# Reshaping a nanobody interface with AfsQ1

The nanobody covers a patch of the bacterial transcriptional regulatory protein AfsQ1 formed by two helices and their adjoining loops. Hydrophobic side chains lie across this surface, with charged ones alongside.

Target sequence: MSEKKILFVDDEVQILQMLEEAFKLYDYKVLTAESAESALEILAKESIMVMFLDLKLPGMSGIDLCRQIRKKNQIAVIHALTGYSNFFGLLECRSAGFDDFFIKPVGLKALFKAAESAFEKIERWKVFEYDLA

Starting nanobody: QVQLQESGGGLEQPGGSLRLSCATSGVDSDSYIIGWYRQAPGKQRELVATFIVDDTIKYADFVEGRFTISRDNAKNTVYLQMNGLRPEDTAVYYCHAMGLDYSSSQYYQYWGQGTQVTVSS

In silico complex, binder last:
Amino acid sequence: MSEKKILFVDDEVQILQMLEEAFKLYDYKVLTAESAESALEILAKESIMVMFLDLKLPGMSGIDLCRQIRKKNQIAVIHALTGYSNFFGLLECRSAGFDDFFIKPVGLKALFKAAESAFEKIERWKVFEYDLA
Amino acid sequence: QVQLQESGGGLEQPGGSLRLSCATSGVDSDSYIIGWYRQAPGKQRELVATFIVDDTIKYADFVEGRFTISRDNAKNTVYLQMNGLRPEDTAVYYCHAMGLDYSSSQYYQYWGQGTQVTVSS
């Protein structure tokens, strides 16, 4: 349970490849998905508590994906990544269950800091963990 | 826009030394992860050494203290000092950068064309 896993969901393979390489250098275990459906398959098999979801995805949107995740996981830290041209509102993201959002382009330093903060929060909450193992 | 040019490769004997250089252009040092990978014939490309964000350095385990990465920001150049060379170090060495491309506002990875290092057996 001490392994730091991050899920990135984005339909642009080149972005996923770059993020995977970058975050592996910080000793994160990185999982990637090109669609909401693929992300849900991964989440059925893996316990992942820190996520970054693109809102514009083929098929099910990132908003809908977040709602699906929240049906079973109220503790995970879920960040939205979205392009400038995507239509979104703060209230819609918060109501879907996102903890924070970033508008692309966002630098790697900001994403690393967001991930670090997310894991620090998760670590603090472990003292109250009765079902996590 | 981003260009990476390696130099300094060549033929060496075991125990010898080489210094590789990567001249960079279009790289914003605050946002970039830049370093060295290598690929031996028939093998996958693997990390050798890299600067990561905040100038922290990561080395692959096989380096075992023999290689040192450094940079000269005034010259826009990243170096790999290779000491104690072994035949197993024979590979094409690539400069690699990733981060945010200032001009396009996109995430990117760039690879140099590579420089051959050959250590005789």
């Amino acid at each position: 349970m001490s392994e730091k896993k991050i899920l990135f969901v984005d339909d642009e393979v080149q972005i996923l490849q770059m993020l995977e390489e970058a975050f592996k250098l910080y000793d994160y275990k990185v999982l990637t998905a090109e669609s909401a459906e693929s992300a849900l398959e991964i989440l059925a098999k893996e316990s992942i508590m820190v996520m970054f979801l693109d809102l514009k995805l083929p098929g099910m949107s990132g908003i809908d994906l977040c709602r699906q995740i929240r049906k079973k996981n109220q503790i995970a830290v879920i960040h939205a990544l979205t392009g400038y041209s995507n239509f979104f509102g703060l209230l819609e993201c918060r109501s879907a269950g996102f903890d924070d959002f970033f508008i692309k382009p966002v630098g790697l330093k900001a994403l690393f800091k967001a991930a670090e903060s997310a894991f620090e929060k998760i670590e603090r909450w472990k003292v109250f963990e009765y079902d996590l193992a | 826009q981003v260009q990476l040019q390696e130099s300094g490769g060549g033929l060496e004997q075991p125990g010898g030394s080489l210094r590789l250089s990567c001249a960079t252009s279009g790289v914003d040092s605050d946002s970039y992860i830049i370093g060295w990978y290598r690929q031996a014939p028939g093998k996958q490309r693997e990390l050798v050494a890299t600067f990561i964000v905040d100038d922290t350095i990561k080395y692959a385990d096989f380096v075992e203290g023999r290689f040192t990465i450094s940079r000269d920001n005034a010259k826009n150049t990243v170096y790999l000092q290779m000491n104690g060379l072994r035949p197993e170090d024979t590979a094409v060495y690539y400069c690699h950068a990733m981060g945010l491309d200032y001009s396009s506002s996109q995430y990117y990875q760039y690879w140099g064309q590579g420089t051959q290092v050959t250590v005789s057996s």

Every structure and outcome here is computed, not measured in an assay. Numbering is sequential along each chain and follows no antibody scheme. Each variant is compared with its parent, the best design so far.

At the start, binder I33 in CDR1 bridges the helices, CDR2 lies against target L25, Y26, K109 and F112, and CDR3 covers target M18 and the loop around P105.

## I33P/T50I/Y107D

The model says I33P/T50I/Y107D weakens the interface, so the parent stays. In the parent, binder I33 touches target A22, L25, L108 and F112, and binder T50 meets target L25. Binder Y107 rests on target I15, M18 and V106 and hydrogen-bonds to the V106 backbone. The variant cannot be placed reliably. Exchanging an aromatic ring for a charge in hydrophobic surroundings is a plausible cost, but no replacement is tested alone.

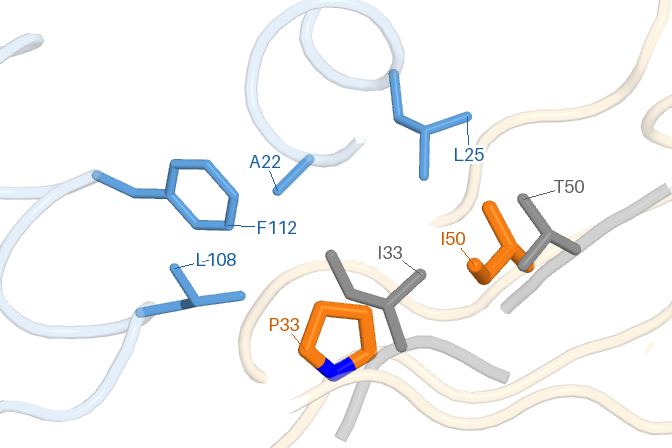
I33P and T50I with target A22, L25, L108 and F112, showing old side chains in gray, new ones in orange and target residues in blue. Dashes in these pictures mark polar contacts in a single prediction; the description keeps to bonds found in a majority of the models.

## M98K

Following M98K, the complex shows essentially unchanged predicted binding, and the parent is kept. In CDR3, methionine lies against target M18, E21 and A22. Lysine still touches M18 and forms a salt bridge with E21. Elsewhere, binder D30 gains a salt bridge to target K109 while binder Y107 loses its hydrogen bond, so gains and losses may cancel.

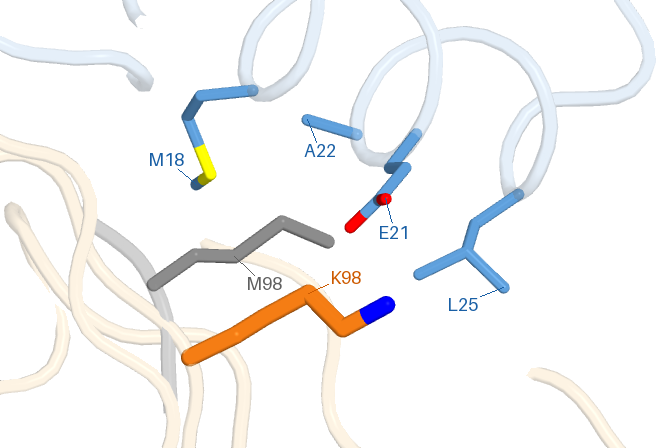
M98K with target M18, E21, A22 and L25.

## I52N/G99P

If I52N/G99P is applied, binding is expected to fall, so the pair is dropped. Binder I52 in CDR2 sits against target L25 and Y26, while G99 in CDR3 only grazes target M18 and L108. The variant has no dependable pose. Asparagine may be too polar for its neighbors, proline may distort CDR3, or both.

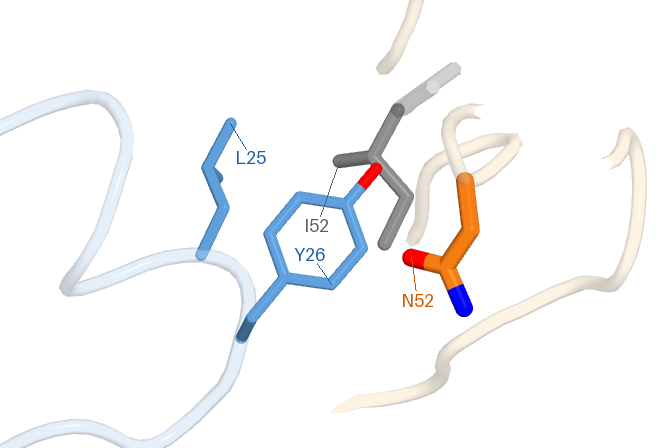
I52N with target L25 and Y26.

## V53F/Q109R

V53F/Q109R strengthens the modelled interface, and this variant becomes the parent. Binder V53 touches target K109 and F112. Phenylalanine also reaches target L108, although the backbone hydrogen bond to target Y26 disappears. In CDR3, binder position 109 trades glutamine's contact with target M18 for an arginine salt bridge to target E21. Broader hydrophobic contact or charge pairing could each explain the gain.

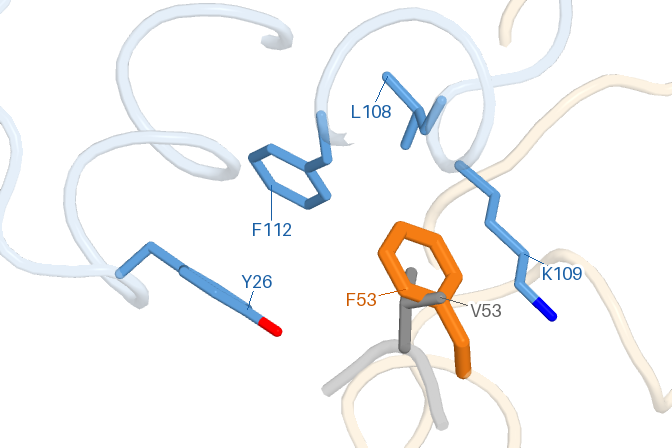
V53F with target Y26, L108, K109 and F112.

## F53P

After F53P, predicted binding is about the same, and phenylalanine is retained. Proline gives up target L108 but keeps K109 and F112, while binder H96 gains a hydrogen bond to target E21. The aromatic ring appears dispensable.

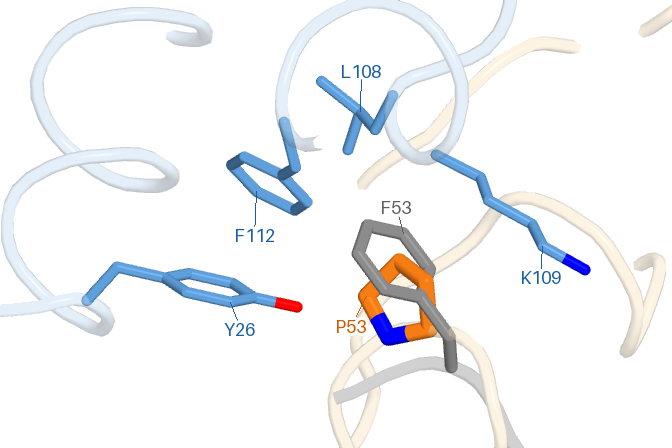
F53P with target Y26, L108, K109 and F112.

## T56V/L100T/R109K

With T56V/L100T/R109K, binding is expected to stay flat, so the parent stands. Binder position 56 in CDR2 skims target Y26 either way. In CDR3, threonine loosens the contact that L100 makes with target P105 and G107. The new lysine preserves the salt bridge to target E21, suggesting that either positive side chain serves.

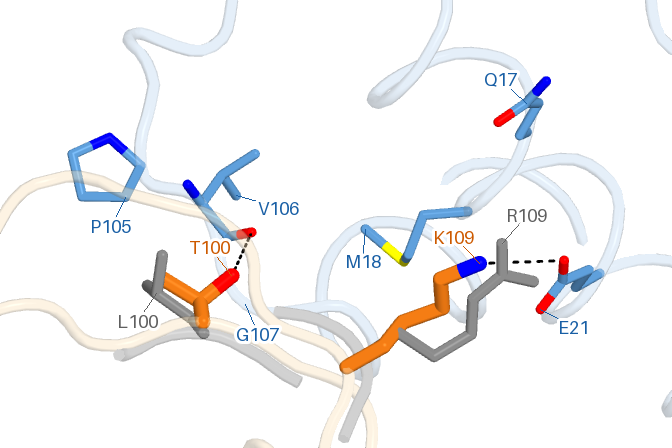
L100T and R109K with target Q17, M18, E21, P105, V106 and G107.

## D30E/F53Q/G99M

According to the model, D30E/F53Q/G99M greatly weakens the interface, and it is discarded. In the parent, binder D30 in CDR1 brushes target K109, binder F53 covers target L108, K109 and F112, and binder G99 just reaches target L108. No credible pose emerges for the variant. Glutamine may suit this hydrophobic surface poorly, and methionine may not fit a loop position shaped by glycine.

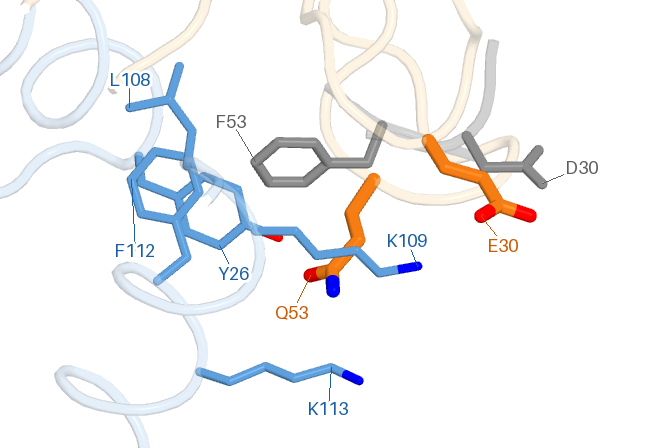
F53Q and D30E, laid onto the parent's pose, with target Y26, L108, K109, F112 and K113.

## I52V/L100I/S105W

Following I52V/L100I/S105W, computed binding is little changed, and none of these is carried forward. Each new side chain inherits the old contacts: valine with target L25 and Y26, isoleucine with target P105 and G107, and tryptophan with target P105. The first two conserve hydrophobic character, while the added bulk of tryptophan in CDR3 finds no new partner.

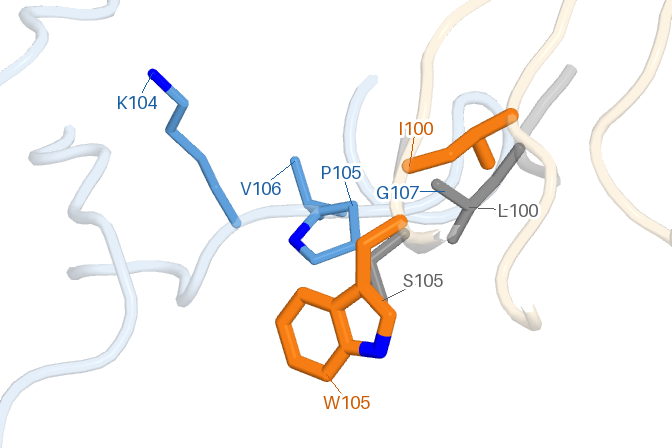
L100I and S105W with target K104, P105, V106 and G107.

## F53A

If F53A is applied, predicted binding holds level, and the parent remains. Alanine still touches target K109 and F112 but not L108, which binder I33 now contacts. Binder D54 loses its salt bridge to target K109, and binder Y37 gains a hydrogen bond to target E21. Small adjustments seem to make up for the missing ring.

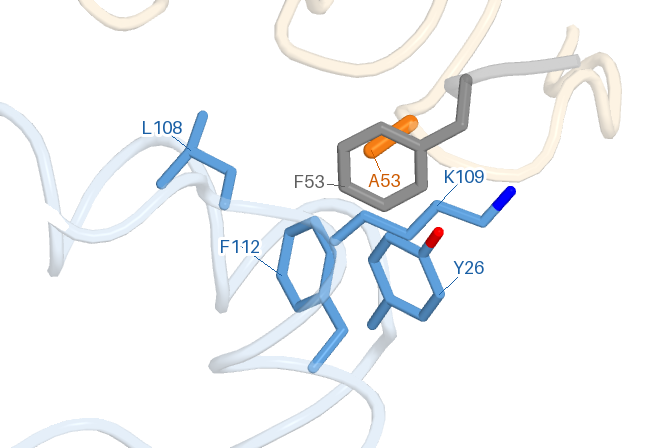
F53A with target Y26, L108, K109 and F112.

## D30P/I33P/F53W

The model says D30P/I33P/F53W leaves the interface about as strong, so the parent is unchanged. Binder P30 has no lasting target contact, where aspartate had only a marginal one. Binder P33 keeps target A22 and L25 but loses F112, and W53 keeps target K109 and F112 but loses L108. Since proline is tolerated at 33 here, the earlier I33P/T50I/Y107D setback more likely involves its other replacements, although the backgrounds differ.

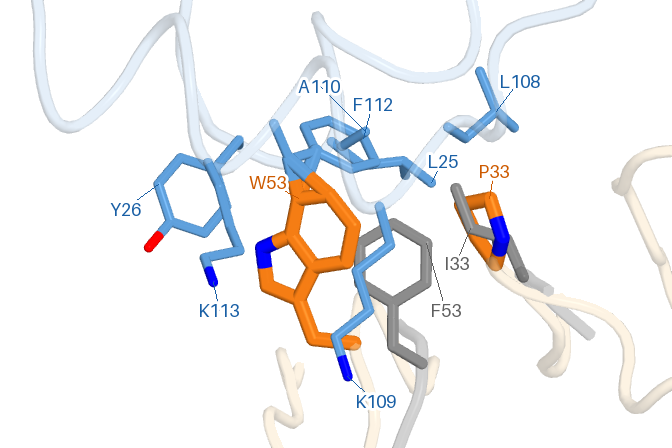
F53W and I33P with target L25, Y26, L108, K109 and F112.

## F53V/G99D

After F53V/G99D, the complex shows impaired predicted binding, and the pair is set aside. Valine keeps target K109 and F112 but loses L108. Aspartate makes no stable target contact, whereas glycine lightly touched that same leucine. The nanobody shifts, and binder I33 and M98 both leave target A22.

Because position 53 accepts even alanine, G99D is the likelier cause. Variants with proline, methionine or aspartate at 99 all fare worse, as though CDR3 needs glycine's small size or backbone freedom.

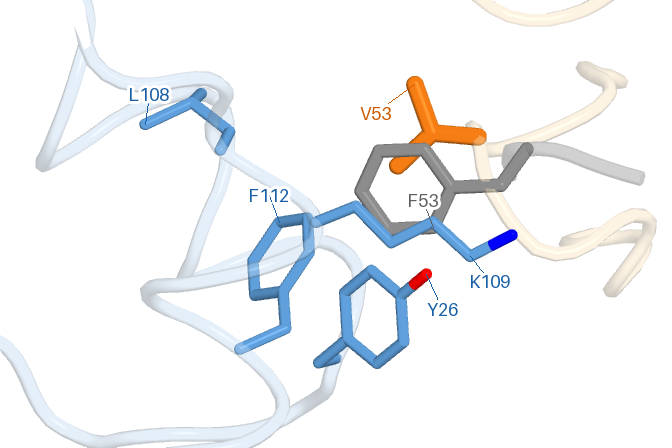
F53V with target Y26, L108, K109 and F112.

## D30N/I52L/Q106R

With D30N/I52L/Q106R, binding is expected to rise, and this variant becomes the parent. Binder N30 hydrogen-bonds to target K109, which aspartate scarcely reached. Leucine keeps isoleucine's contacts with target L25 and Y26, and neighboring binder F53 gains a backbone hydrogen bond to that tyrosine. Binder position 106 in CDR3 has no consistent target contact before or after. Better seating of CDR1 and CDR2 is a reasonable inference, but the credit belongs to the set.

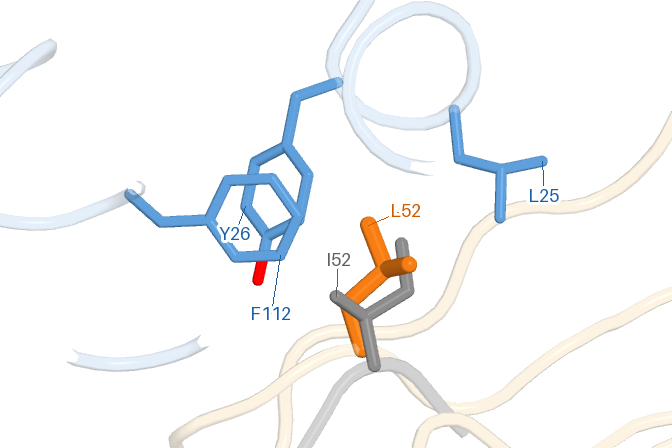
I52L with target L25, Y26 and F112.

## L52D/M98T/S105V

L52D/M98T/S105V severely weakens the modelled interface and is not kept. In the parent, binder L52 lies on target L25 and Y26, M98 on target M18 and A22, and S105 on target P105. The variant's placement is too uncertain to read contacts from. Aspartate would be costly to bury at 52, echoing the asparagine variant, and threonine may lack the reach of methionine or lysine at 98.

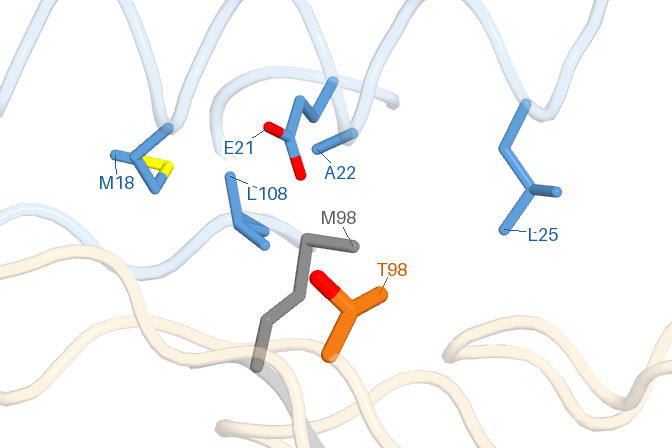
M98T with target M18, E21, A22, L25 and L108.

## F53Y/Y108T/R109E

Following F53Y/Y108T/R109E, predicted binding is impaired, and the parent stays. Tyrosine reproduces phenylalanine's contacts, and binder position 108 in CDR3 remains at the fringe of target M18. Binder E109 touches that methionine but puts a negative charge beside target E21, where arginine made a salt bridge. Repulsion is the most likely explanation.

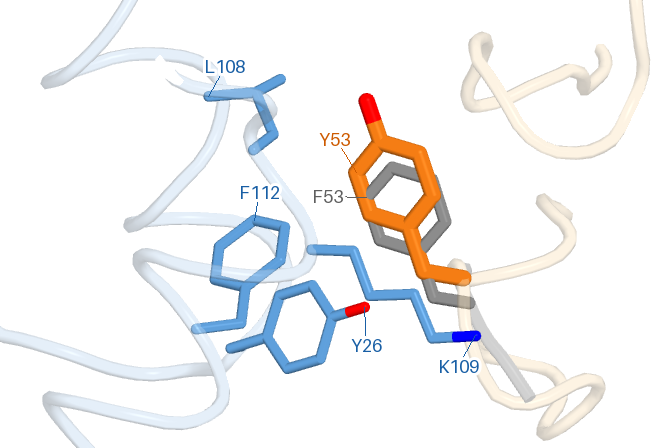
F53Y with target Y26, L108, K109 and F112.

## Y108E

If Y108E is applied, predicted binding goes up, and the replacement is carried forward. Both tyrosine and glutamate only graze target M18, and binder L100 loses a contact with target V106. The gain belongs to this single replacement, but the contacts do not explain it.

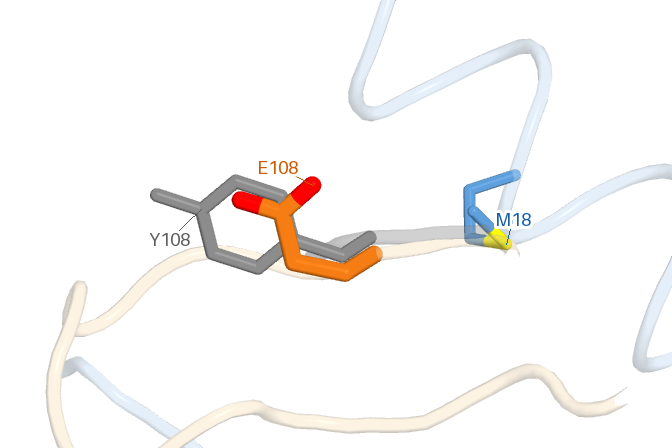
Y108E with target M18.

## The final design

The best design carries D30N/I52L/V53F/Q106R/Y108E/Q109R. It is predicted to be far better than the start, with moderate confidence in the modelled interface. In this complex, binder R106 also hydrogen-bonds to target Q14.

Final nanobody: QVQLQESGGGLEQPGGSLRLSCATSGVDSNSYIIGWYRQAPGKQRELVATFLFDDTIKYADFVEGRFTISRDNAKNTVYLQMNGLRPEDTAVYYCHAMGLDYSSSRYERYWGQGTQVTVSS

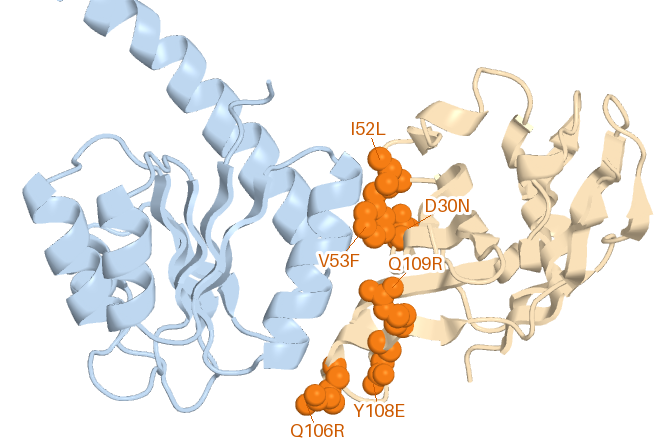
The final complex, with the target in pale blue, the binder in pale orange and side chains that differ from the start as orange spheres.

## What AfsQ1 wants from a binder

The predictions favor a hydrophobic center. Binder I33, L47, T50 and L52 gather around target L25, while binder M98 and Y107 cover target M18, with the tyrosine also bonding to the backbone of target V106. Binder position 52 suits leucine, isoleucine or valine. Position 53, facing target K109 and F112, accepts nonpolar side chains from alanine to tryptophan.

Around this center, they favor complementary polar groups: arginine or lysine at binder 109 for target E21, binder K58 for target D27, and binder N30 for target K109. Glutamate is preferred to tyrosine at binder 108, for reasons that remain unclear.

The predictions argue against polar side chains at binder 52, acidic ones at 107 or 109, and any loss of glycine at 99. These cautions are inferences, since each comes from variants with more than one replacement.